# Side-chain swaps in a nanobody against an Actinopolyspora DUF2771 protein

Target, a DUF2771 domain-containing protein from Actinopolyspora (possibly one domain of it): MRRGLTALLALTGILLTGCGAAKQDRPQVTFYAHGESVRVAPVRYCEPLAQECAEPRPDEVRHLTVPADSTMQISVSEEIQTAPWQVVFSYRTASGEQRQGRSEVFSPKERFAYTLDLSEPGARLEQVEVQRYTAVLVDDLESRQFVIGGTWVLKGDRPDPDKS

Starting binder, a 119-residue nanobody: QVQLVESGGGLVQPGGSLRLSCAASGSIFSFVEVGWYRQAPGEQRESVASMIFGEKPKYADSVKGRFTISRDNAKNTVALQMNSLKPEDTAVYYCHAIKPRGTSFRGYWGQGTQVTVSS

Co-folded model of the target and the binder:
Amino acid sequence: MRRGLTALLALTGILLTGCGAAKQDRPQVTFYAHGESVRVAPVRYCEPLAQECAEPRPDEVRHLTVPADSTMQISVSEEIQTAPWQVVFSYRTASGEQRQGRSEVFSPKERFAYTLDLSEPGARLEQVEVQRYTAVLVDDLESRQFVIGGTWVLKGDRPDPDKS
Amino acid sequence: QVQLVESGGGLVQPGGSLRLSCAASGSIFSFVEVGWYRQAPGEQRESVASMIFGEKPKYADSVKGRFTISRDNAKNTVALQMNSLKPEDTAVYYCHAIKPRGTSFRGYWGQGTQVTVSS
């Protein structure tokens, strides 16, 4: 019988950082307007078929200067276009009235890009949001619902009147 | 408009196999969901197998391990491989697809194909 408690606790820590928080693998949207572009990470993000969503990141809203009569090019990554997606937006008319618009829903794998061009002269984009759907299983396949599970937000800033 | 046409139904003995095919008038990659339903006489139509965007198949419990849904890109068809068929699998089988239309989603049905499993 040996009773000798000389415990040298060798702390062999296996550091497995398995946090579900996003690294840099969240898909991004590119907005291009007025000679500048920005890549935008999602404010809200759920996998297309996952029940689990990342915590919202409202600080991922980005900005571009968007003068009146500007067009905007929007490019989505491969990961985004594998699910249905759409563009919703608000704009200001030349008379100062705020209005809203939207695209159709884009089918999976049919397009990577959208050109947002306001037909109304003097109008200025104020906010643009790319929205990606996720599927929610309710009962059977006929009861399936499609909800917005991913959002990418850009705000259009007014040009600085002191610059030329 | 999406048009769906099923084929490959017929009479088969228990333990046999059949392969159903659903031909689509539009690209099957644009479907947000595609699947197979079946309806036996006097029964409600039930889901058998489906694929949602991202190609993750789902199956009814009664057919898991026996049925396989797949897409054939070259033929622009959706298939249902049915193995180890049982009399309980006797039904009209329907192809169903969901596609964006305008600002919403719309479902489309085929006309159906009869599968009969009998001695």
């Amino acid at each position: 019988m040996r009773r000798g408690l000389t415990a040298l606790l060798a702390l062999t820590g296996i550091l497995l950082t398995g946090c579900g928080a996003a690294k840099q693998d969240r898909p991004q949207v590119t907005f291009y307007a007025h000679g500048e572009s920005v890549r935008v990470a999602p404010v809200r993000y759920c996998e297309p078929l996952a029940q689990e969503c990342a915590e919202p990141r409202p600080d991922e809203v980005r900005h571009l200067t968007v003068p009146a009569d500007s067009t905007m090019q929007i490019s989505v990554s491969e990961e985004i276009q594998t699910a249905p997606w759409q563009v919703v937006f608000s704009y200001r008319t030349a008379s100062g009235e705020q209005r809203q618009g939207r695209s159709e829903v884009f089918s999976p794998k049919e397009r990577f890009a959208y050109t947002l061009d306001l037909s109304e002269p003097g109008a200025r984009l104020e906010q643009v949001e790319v929205q990606r759907y996720t599927a929610v299983l309710v009962d059977d396949l006929e009861s399936r619902q499609f909800v917005i599970g991913g959002t990418w937000v850009l705000k259009g800033d007014r040009p600085d009147p002191d610059k030329s | 408009q999406v048009q769906l046409v099923e084929s490959g139904g017929g009479l088969v003995q228990p333990g046999g196999s059949l392969r159903l095919s659903c031909a689509a008038s539009g690209s099957i990659f644009s479907f947000v969901e595609v699947g197979w339903y079946r309806q036996a006489p006097g029964e409600q139509r039930e889901s058998v197998a489906s694929m949602i965007f991202g190609e993750k198949p789902k199956y009814a419990d009664s057919v898991k391990g026996r049925f396989t849904i797949s897409r054939d890109n070259a033929k622009n068809t959706v298939a249902l491989q049915m193995n180890s068929l049982k009399p309980e699998d006797t039904a009209v089988y329907y192809c169903h697809a969901i596609k964006p239309r305008g600002t919403s989603f719309r479902g489309y049905w085929g006309q159906g194909t009869q599968v009969t499993v009998s001695s």

The site combines target loop residues, including Pro48, Leu49, Ala83, Pro84, the stretch from Ser103 to Glu110, and Leu141, with strand residues such as Tyr133, Ala135, Arg144 and Phe146. Numbering runs sequentially along each chain and follows no antibody scheme. None of these binders has been made or tested, so every structure and outcome is computed.

## The three CDRs and the target's loops

Trial 1 is P100H, in CDR3. This variant is predicted to be a weaker binder than the starting design. Like the proline, histidine rests against target Val105 and Ser107, and it adds contact with target Pro84 and a hydrogen bond to that serine. But binder Gly102 loses its backbone hydrogen bond to target Val105, binder Phe105 lets go of the same valine, and binder Thr103 leaves target Arg102. The rigid proline probably holds CDR3 in shape, so it stays.

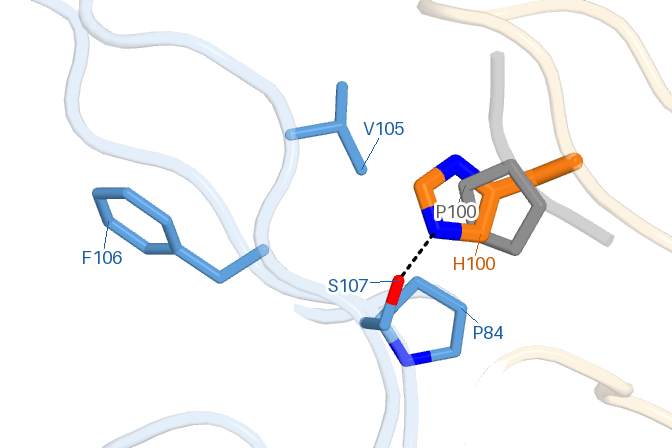
P100H beside target Pro84, Val105, Phe106 and Ser107, with the old side chain in gray, the new one in orange and target residues in blue. These views use one predicted model apiece and draw its polar contacts as dashes; only those that persist from model to model count as bonds in the text.

Trial 2 is K58I, in CDR2. With this swap, the binder is expected to bind more tightly. The lysine only grazes target Leu137, while isoleucine grazes both Leu137 and Leu49. A nonpolar side chain may suit those leucines better than a charged one, though such light contacts are a thin explanation. K58I is carried forward as the best design so far.

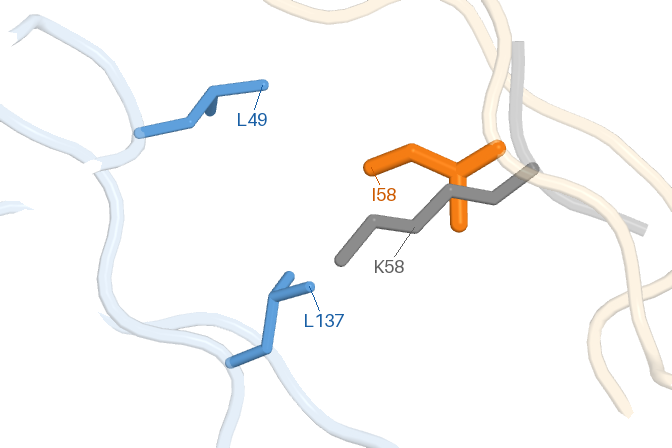
K58I with target Leu49 and Leu137.

Trial 3 is G102T, in CDR3. The modelled interface after this swap is plausibly less stable than that of the best design so far. The backbone hydrogen bond to target Val105 survives, so the contacts do not explain the loss. One guess is that the loop needs a backbone shape that is easy for glycine and awkward for a beta-branched residue. Glycine stays.

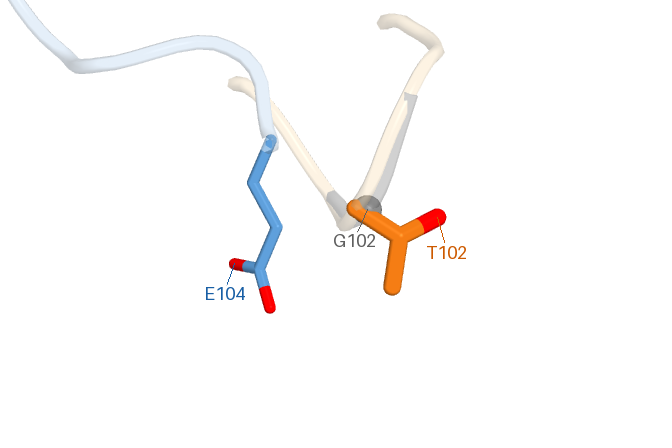
G102T with target Glu104.

Trial 4, E55G in CDR2, leaves predicted binding about as it is. The glutamate lies against target Pro48 and Leu49, whereas glycine makes no lasting contact. Those nonpolar neighbours offer a carboxylate no charged partner, which may be why the contact is worth so little. The swap is not kept.

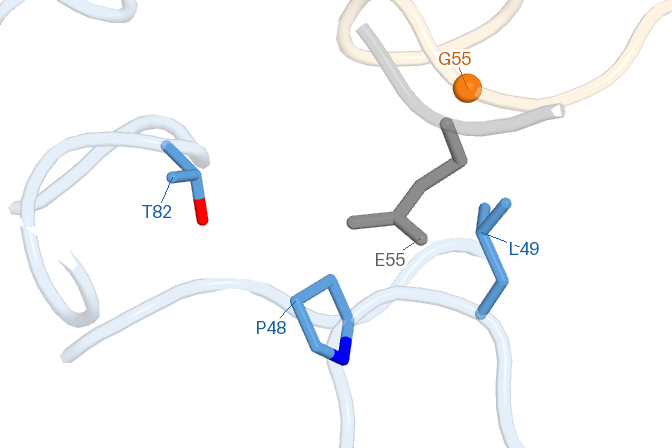
E55G with target Pro48, Leu49 and Thr82.

Trial 5 is F29Y, in CDR1, which is predicted to preserve affinity relative to the best design so far. Phenylalanine brushes target Pro108 and Lys109, and tyrosine brushes only the proline. Elsewhere, binder Tyr37 gains a hydrogen bond to target Arg144 without a net benefit. The ring seems too lightly engaged for an added hydroxyl to matter, and phenylalanine stays.

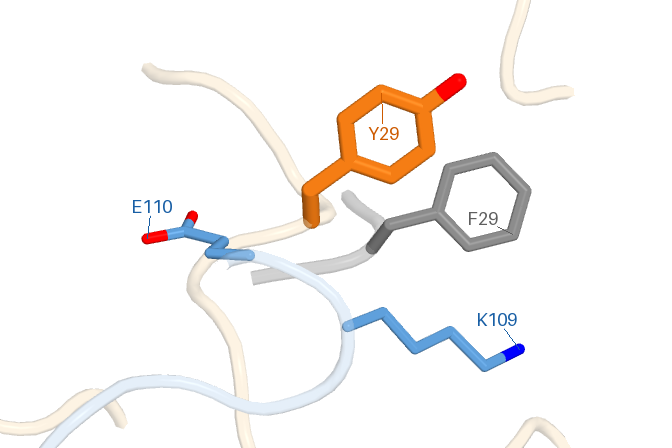
F29Y with target Lys109 and Glu110.

## CDR3 position 105 and the target's Phe146 patch

Trial 6 is F105R, and the short version of the prediction is much worse binding. Binder Phe105 nestles against target Pro84, Val105, Tyr133 and Phe146, a largely nonpolar, aromatic patch. With arginine there is no reliable pose, so there are no new contacts to read. Replacing the ring with a charge that prefers water is the likely problem, and the swap is dropped.

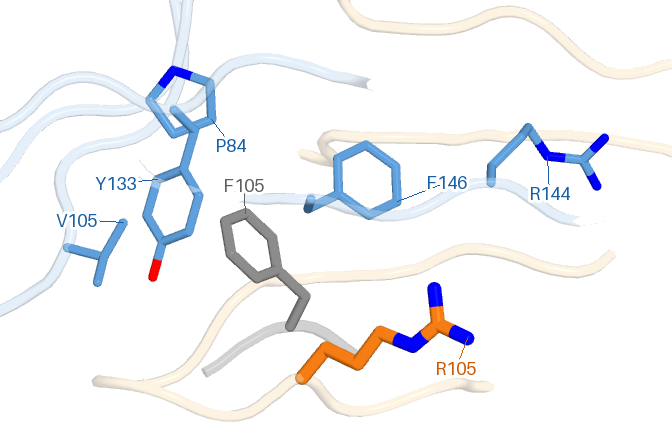
F105R with target Pro84, Val105, Tyr133, Arg144 and Phe146.

Trial 7 is F105Q, a variant predicted to be a far weaker binder than the best design so far. Glutamine gives up the ring's packing and hydrogen-bonds to the backbone of target Arg144 and Phe146, and the whole binder shifts. Binder Glu33 and Ile52 pick up contact with target Phe146, but binder Glu33, Glu55 and Pro100 lose their packing on target Arg144, Leu49 and Ser107, respectively.

Glutamine is neutral, so charge alone cannot explain both results at this position. The shared loss of a hydrophobic ring fits better, and binder Phe105 stays.

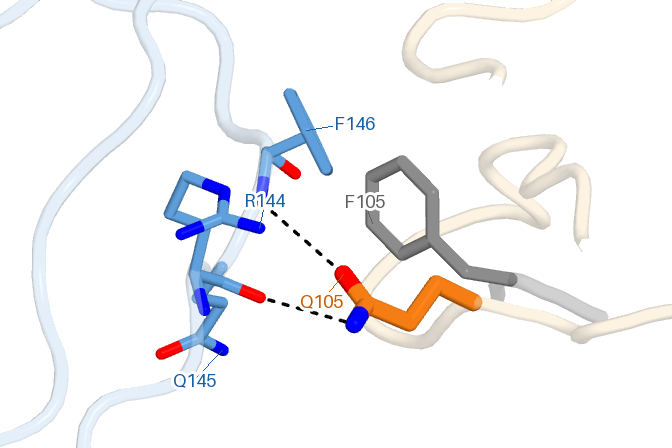
F105Q with target Arg144, Gln145 and Phe146, with the old binder laid onto the new pose.

## Positions 30 and 107, in CDR1 and CDR3

Trial 8 is S30N, in CDR1, and with it the binder is expected to bind more tightly. In the best design so far, binder Ser30 uses its backbone to hydrogen-bond to target Ser107. Asparagine instead hydrogen-bonds to the backbone of target Pro108. Its longer amide side chain may reach this loop more comfortably, although trading one bond for another does not prove the cause. S30N joins K58I in the best design so far.

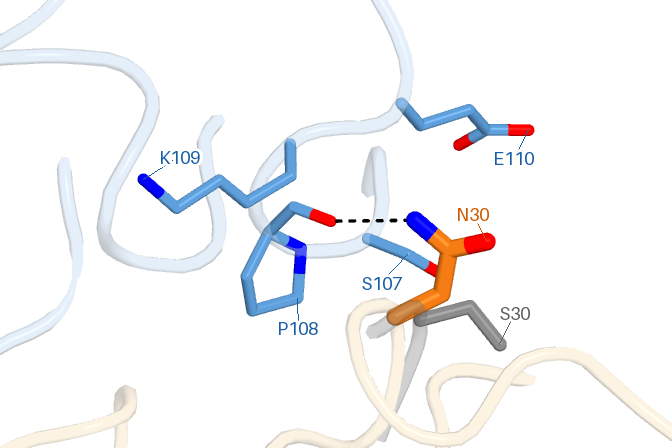
S30N with target Ser107, Pro108, Lys109 and Glu110.

Trial 9 is G107S, in the binder's CDR3. The modelled interface is plausibly about as stable as before. Neither glycine nor serine keeps any contact with the target here, so the new hydroxyl apparently has nothing to contribute. The swap is not kept.

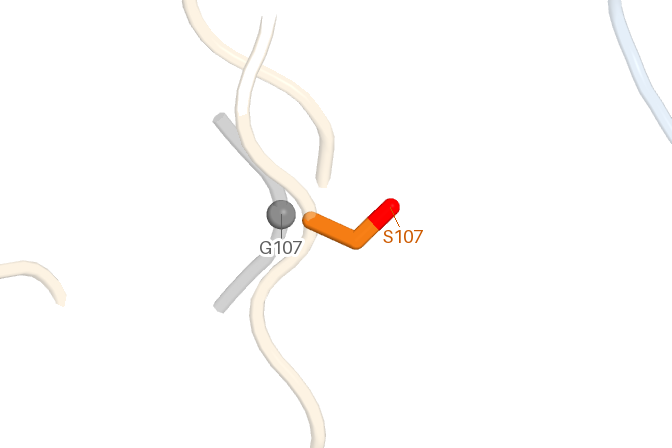
G107S, with no target residue close enough to be drawn.

## Positions 53, 33 and 98 along the target's strands

Trial 10, F53G in CDR2, greatly weakens predicted binding. Binder Phe53 spreads across target Pro48, Ala83, Pro84, Tyr133, Thr134, Ala135 and Phe146, while glycine only skims target Thr82. Binder Ile52 gains target Ala135 but loses Arg144, and binder Glu55 leaves target Leu49. Removing the ring probably leaves a broad, mostly nonpolar surface uncovered, and glycine may also loosen the loop. The swap is dropped.

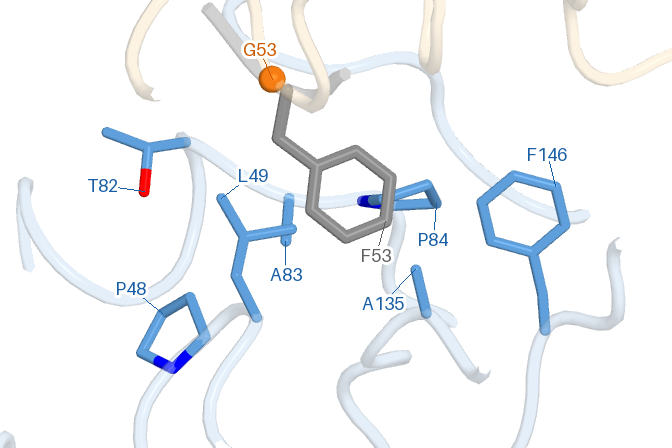
F53G with target Pro48, Thr82, Ala83, Pro84, Ala135 and Phe146.

Trial 11 is E33G, in CDR1, which is predicted to reduce affinity sharply compared with the best design so far. The glutamate lies along target Arg144 and forms a salt bridge with it. Glycine has no stable contact, and binder Asn30 also loses its bond to target Pro108. Unlike binder Glu55, this glutamate has an oppositely charged partner, which probably explains why removing it costs so much more. It stays.

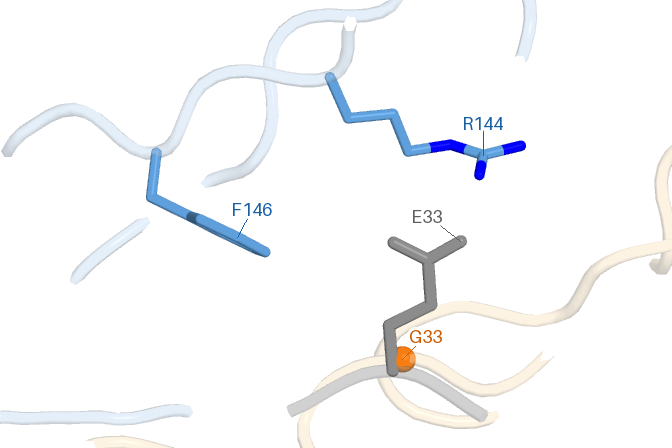
E33G with target Arg144 and Phe146.

Trial 12 is F53L, and the prediction, in short, is worse binding. Leucine keeps the contacts with target Ala83, Pro84, Thr134 and Ala135 but misses Pro48 and the aromatic Tyr133 and Phe146. The loss is smaller than with glycine, as partial coverage would suggest. Hydrophobicity alone seems insufficient without the reach and flat face of the ring, so the swap is dropped.

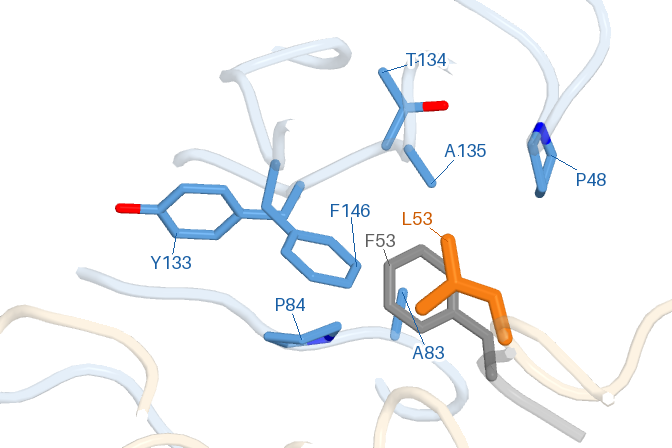
F53L with target Pro48, Ala83, Pro84, Tyr133, Thr134, Ala135 and Phe146.

Trial 13 is I98V, in CDR3, and this variant's predicted binding is much the same as that of the best design so far. Isoleucine sits against target Phe146, and the shorter valine only just reaches it. That contact appears to tolerate a little trimming, but there is no gain and isoleucine stays.

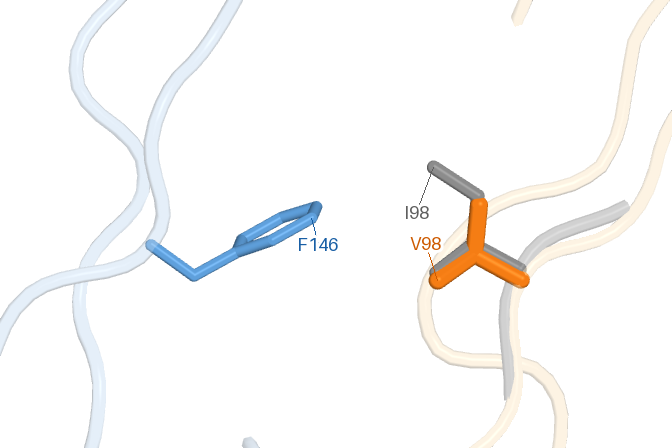
I98V with target Phe146.

Trial 14 is F53S, with which the binder is expected to bind less tightly. Serine gives up the ring's contacts, hydrogen-bonds to the backbone of target Thr82 and touches target Pro108. Binder Ile52 trades target Arg144 for Ala135, binder Ile58 settles against target Leu49, and binder Arg71 comes near the like-charged target Lys109.

The new hydrogen bond may be why serine, like leucine, costs less than glycine. Size alone therefore does not order these variants, but none matches phenylalanine, which stays.

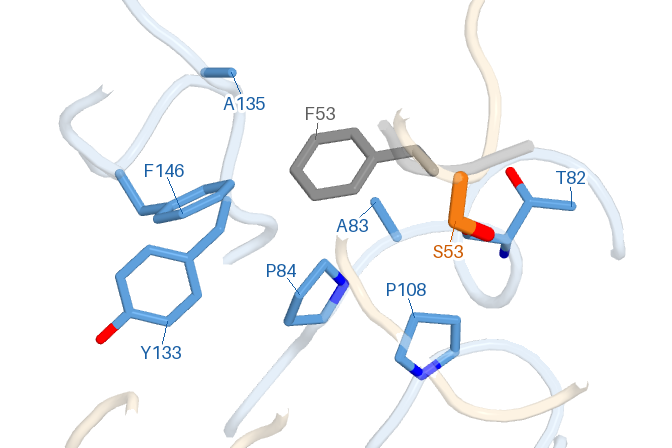
F53S with target Thr82, Ala83, Pro84, Pro108, Tyr133, Ala135 and Phe146.

## CDR1 aromatics and CDR2 position 50

Trial 15 is F31A, in CDR1. The modelled interface is plausibly about as stable as that of the best design so far. Both residues make only glancing contact with target Pro108, so this ring apparently contributes little. Binder Asn30 exchanges its hydrogen bond to that proline for contact with target Ser107 at no net cost, a reason not to credit that bond alone for the S30N gain. F31A is not kept.

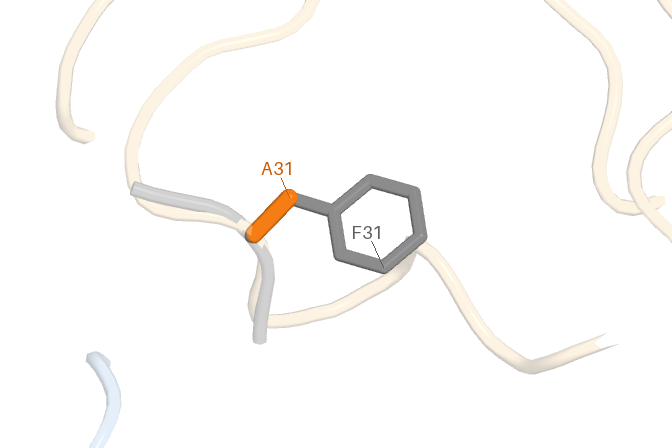
F31A, with no target residue close enough to be drawn.

Trial 16 is F29Y again, now with Asn30 beside it in the binder, and it leaves predicted binding essentially unchanged. Where phenylalanine brushes target Pro108 and Lys109, tyrosine leans more fully on the lysine, while binder Ile52 loses contact with target Arg144. The two rings look interchangeable in both backgrounds, and phenylalanine stays.

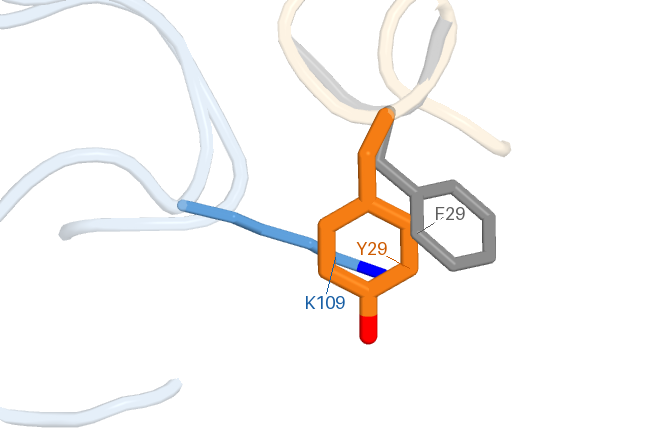
F29Y with target Lys109.

Trial 17 is S50I, in CDR2, which is predicted to preserve affinity relative to the best design so far. Serine hydrogen-bonds to target Arg144, whereas isoleucine presses against that arginine and target Leu141. Binder Ser47 gains packing and a hydrogen bond with that leucine, and binder Ile52 reaches target Ala135. The added contacts may simply balance the lost bond, and the swap is not kept.

Binder Glu46 also no longer sits close to the like-charged target Glu142. The same relief appears in trials 10 through 15, none of which improves the prediction, so it is no guide to the outcome here.

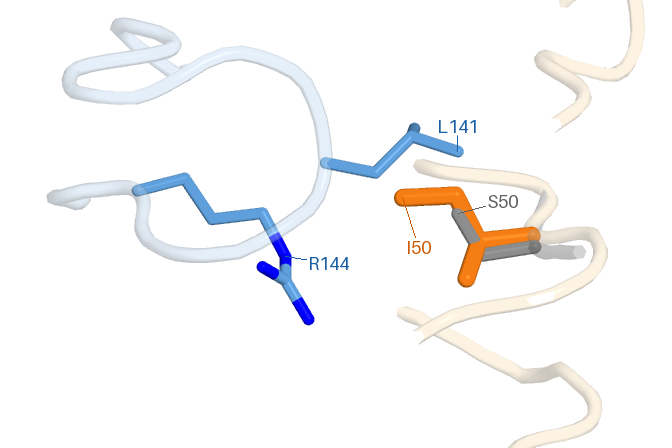
S50I with target Leu141 and Arg144.

## What this target wants from a binder

The best design overall carries K58I and S30N. It is predicted to bind far better than the starting design, and its interface is modelled with confidence.

Final binder: QVQLVESGGGLVQPGGSLRLSCAASGSIFNFVEVGWYRQAPGEQRESVASMIFGEKPIYADSVKGRFTISRDNAKNTVALQMNSLKPEDTAVYYCHAIKPRGTSFRGYWGQGTQVTVSS

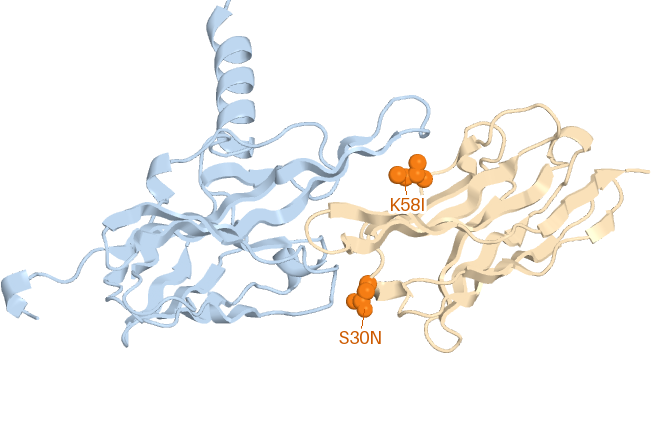
The whole final complex, with the target in pale blue, the binder in pale orange and the side chains that differ from the start as orange spheres.

The predictions favor phenylalanine at binder positions 53 and 105, both against the patch formed by target Pro84, Tyr133 and Phe146, with glutamate at binder position 33 paired to target Arg144. In CDR3 they favor Pro100 and Gly102, which probably keep the binder's backbone aligned with target Val105. They also prefer asparagine at binder position 30, beside target Pro108, and isoleucine at 58, which rests against target Leu141 in the final model.

Binder positions 29, 31, 50, 55, 98 and 107 tolerate the swaps tried, with no predicted benefit. The changes to avoid, on these predictions, are a polar or charged residue at 105, a smaller side chain at 53, removing the glutamate at 33, and bulkier residues at 100 or 102. A new hydrogen bond is unlikely to pay if it comes at the expense of aromatic packing or the fit of CDR3.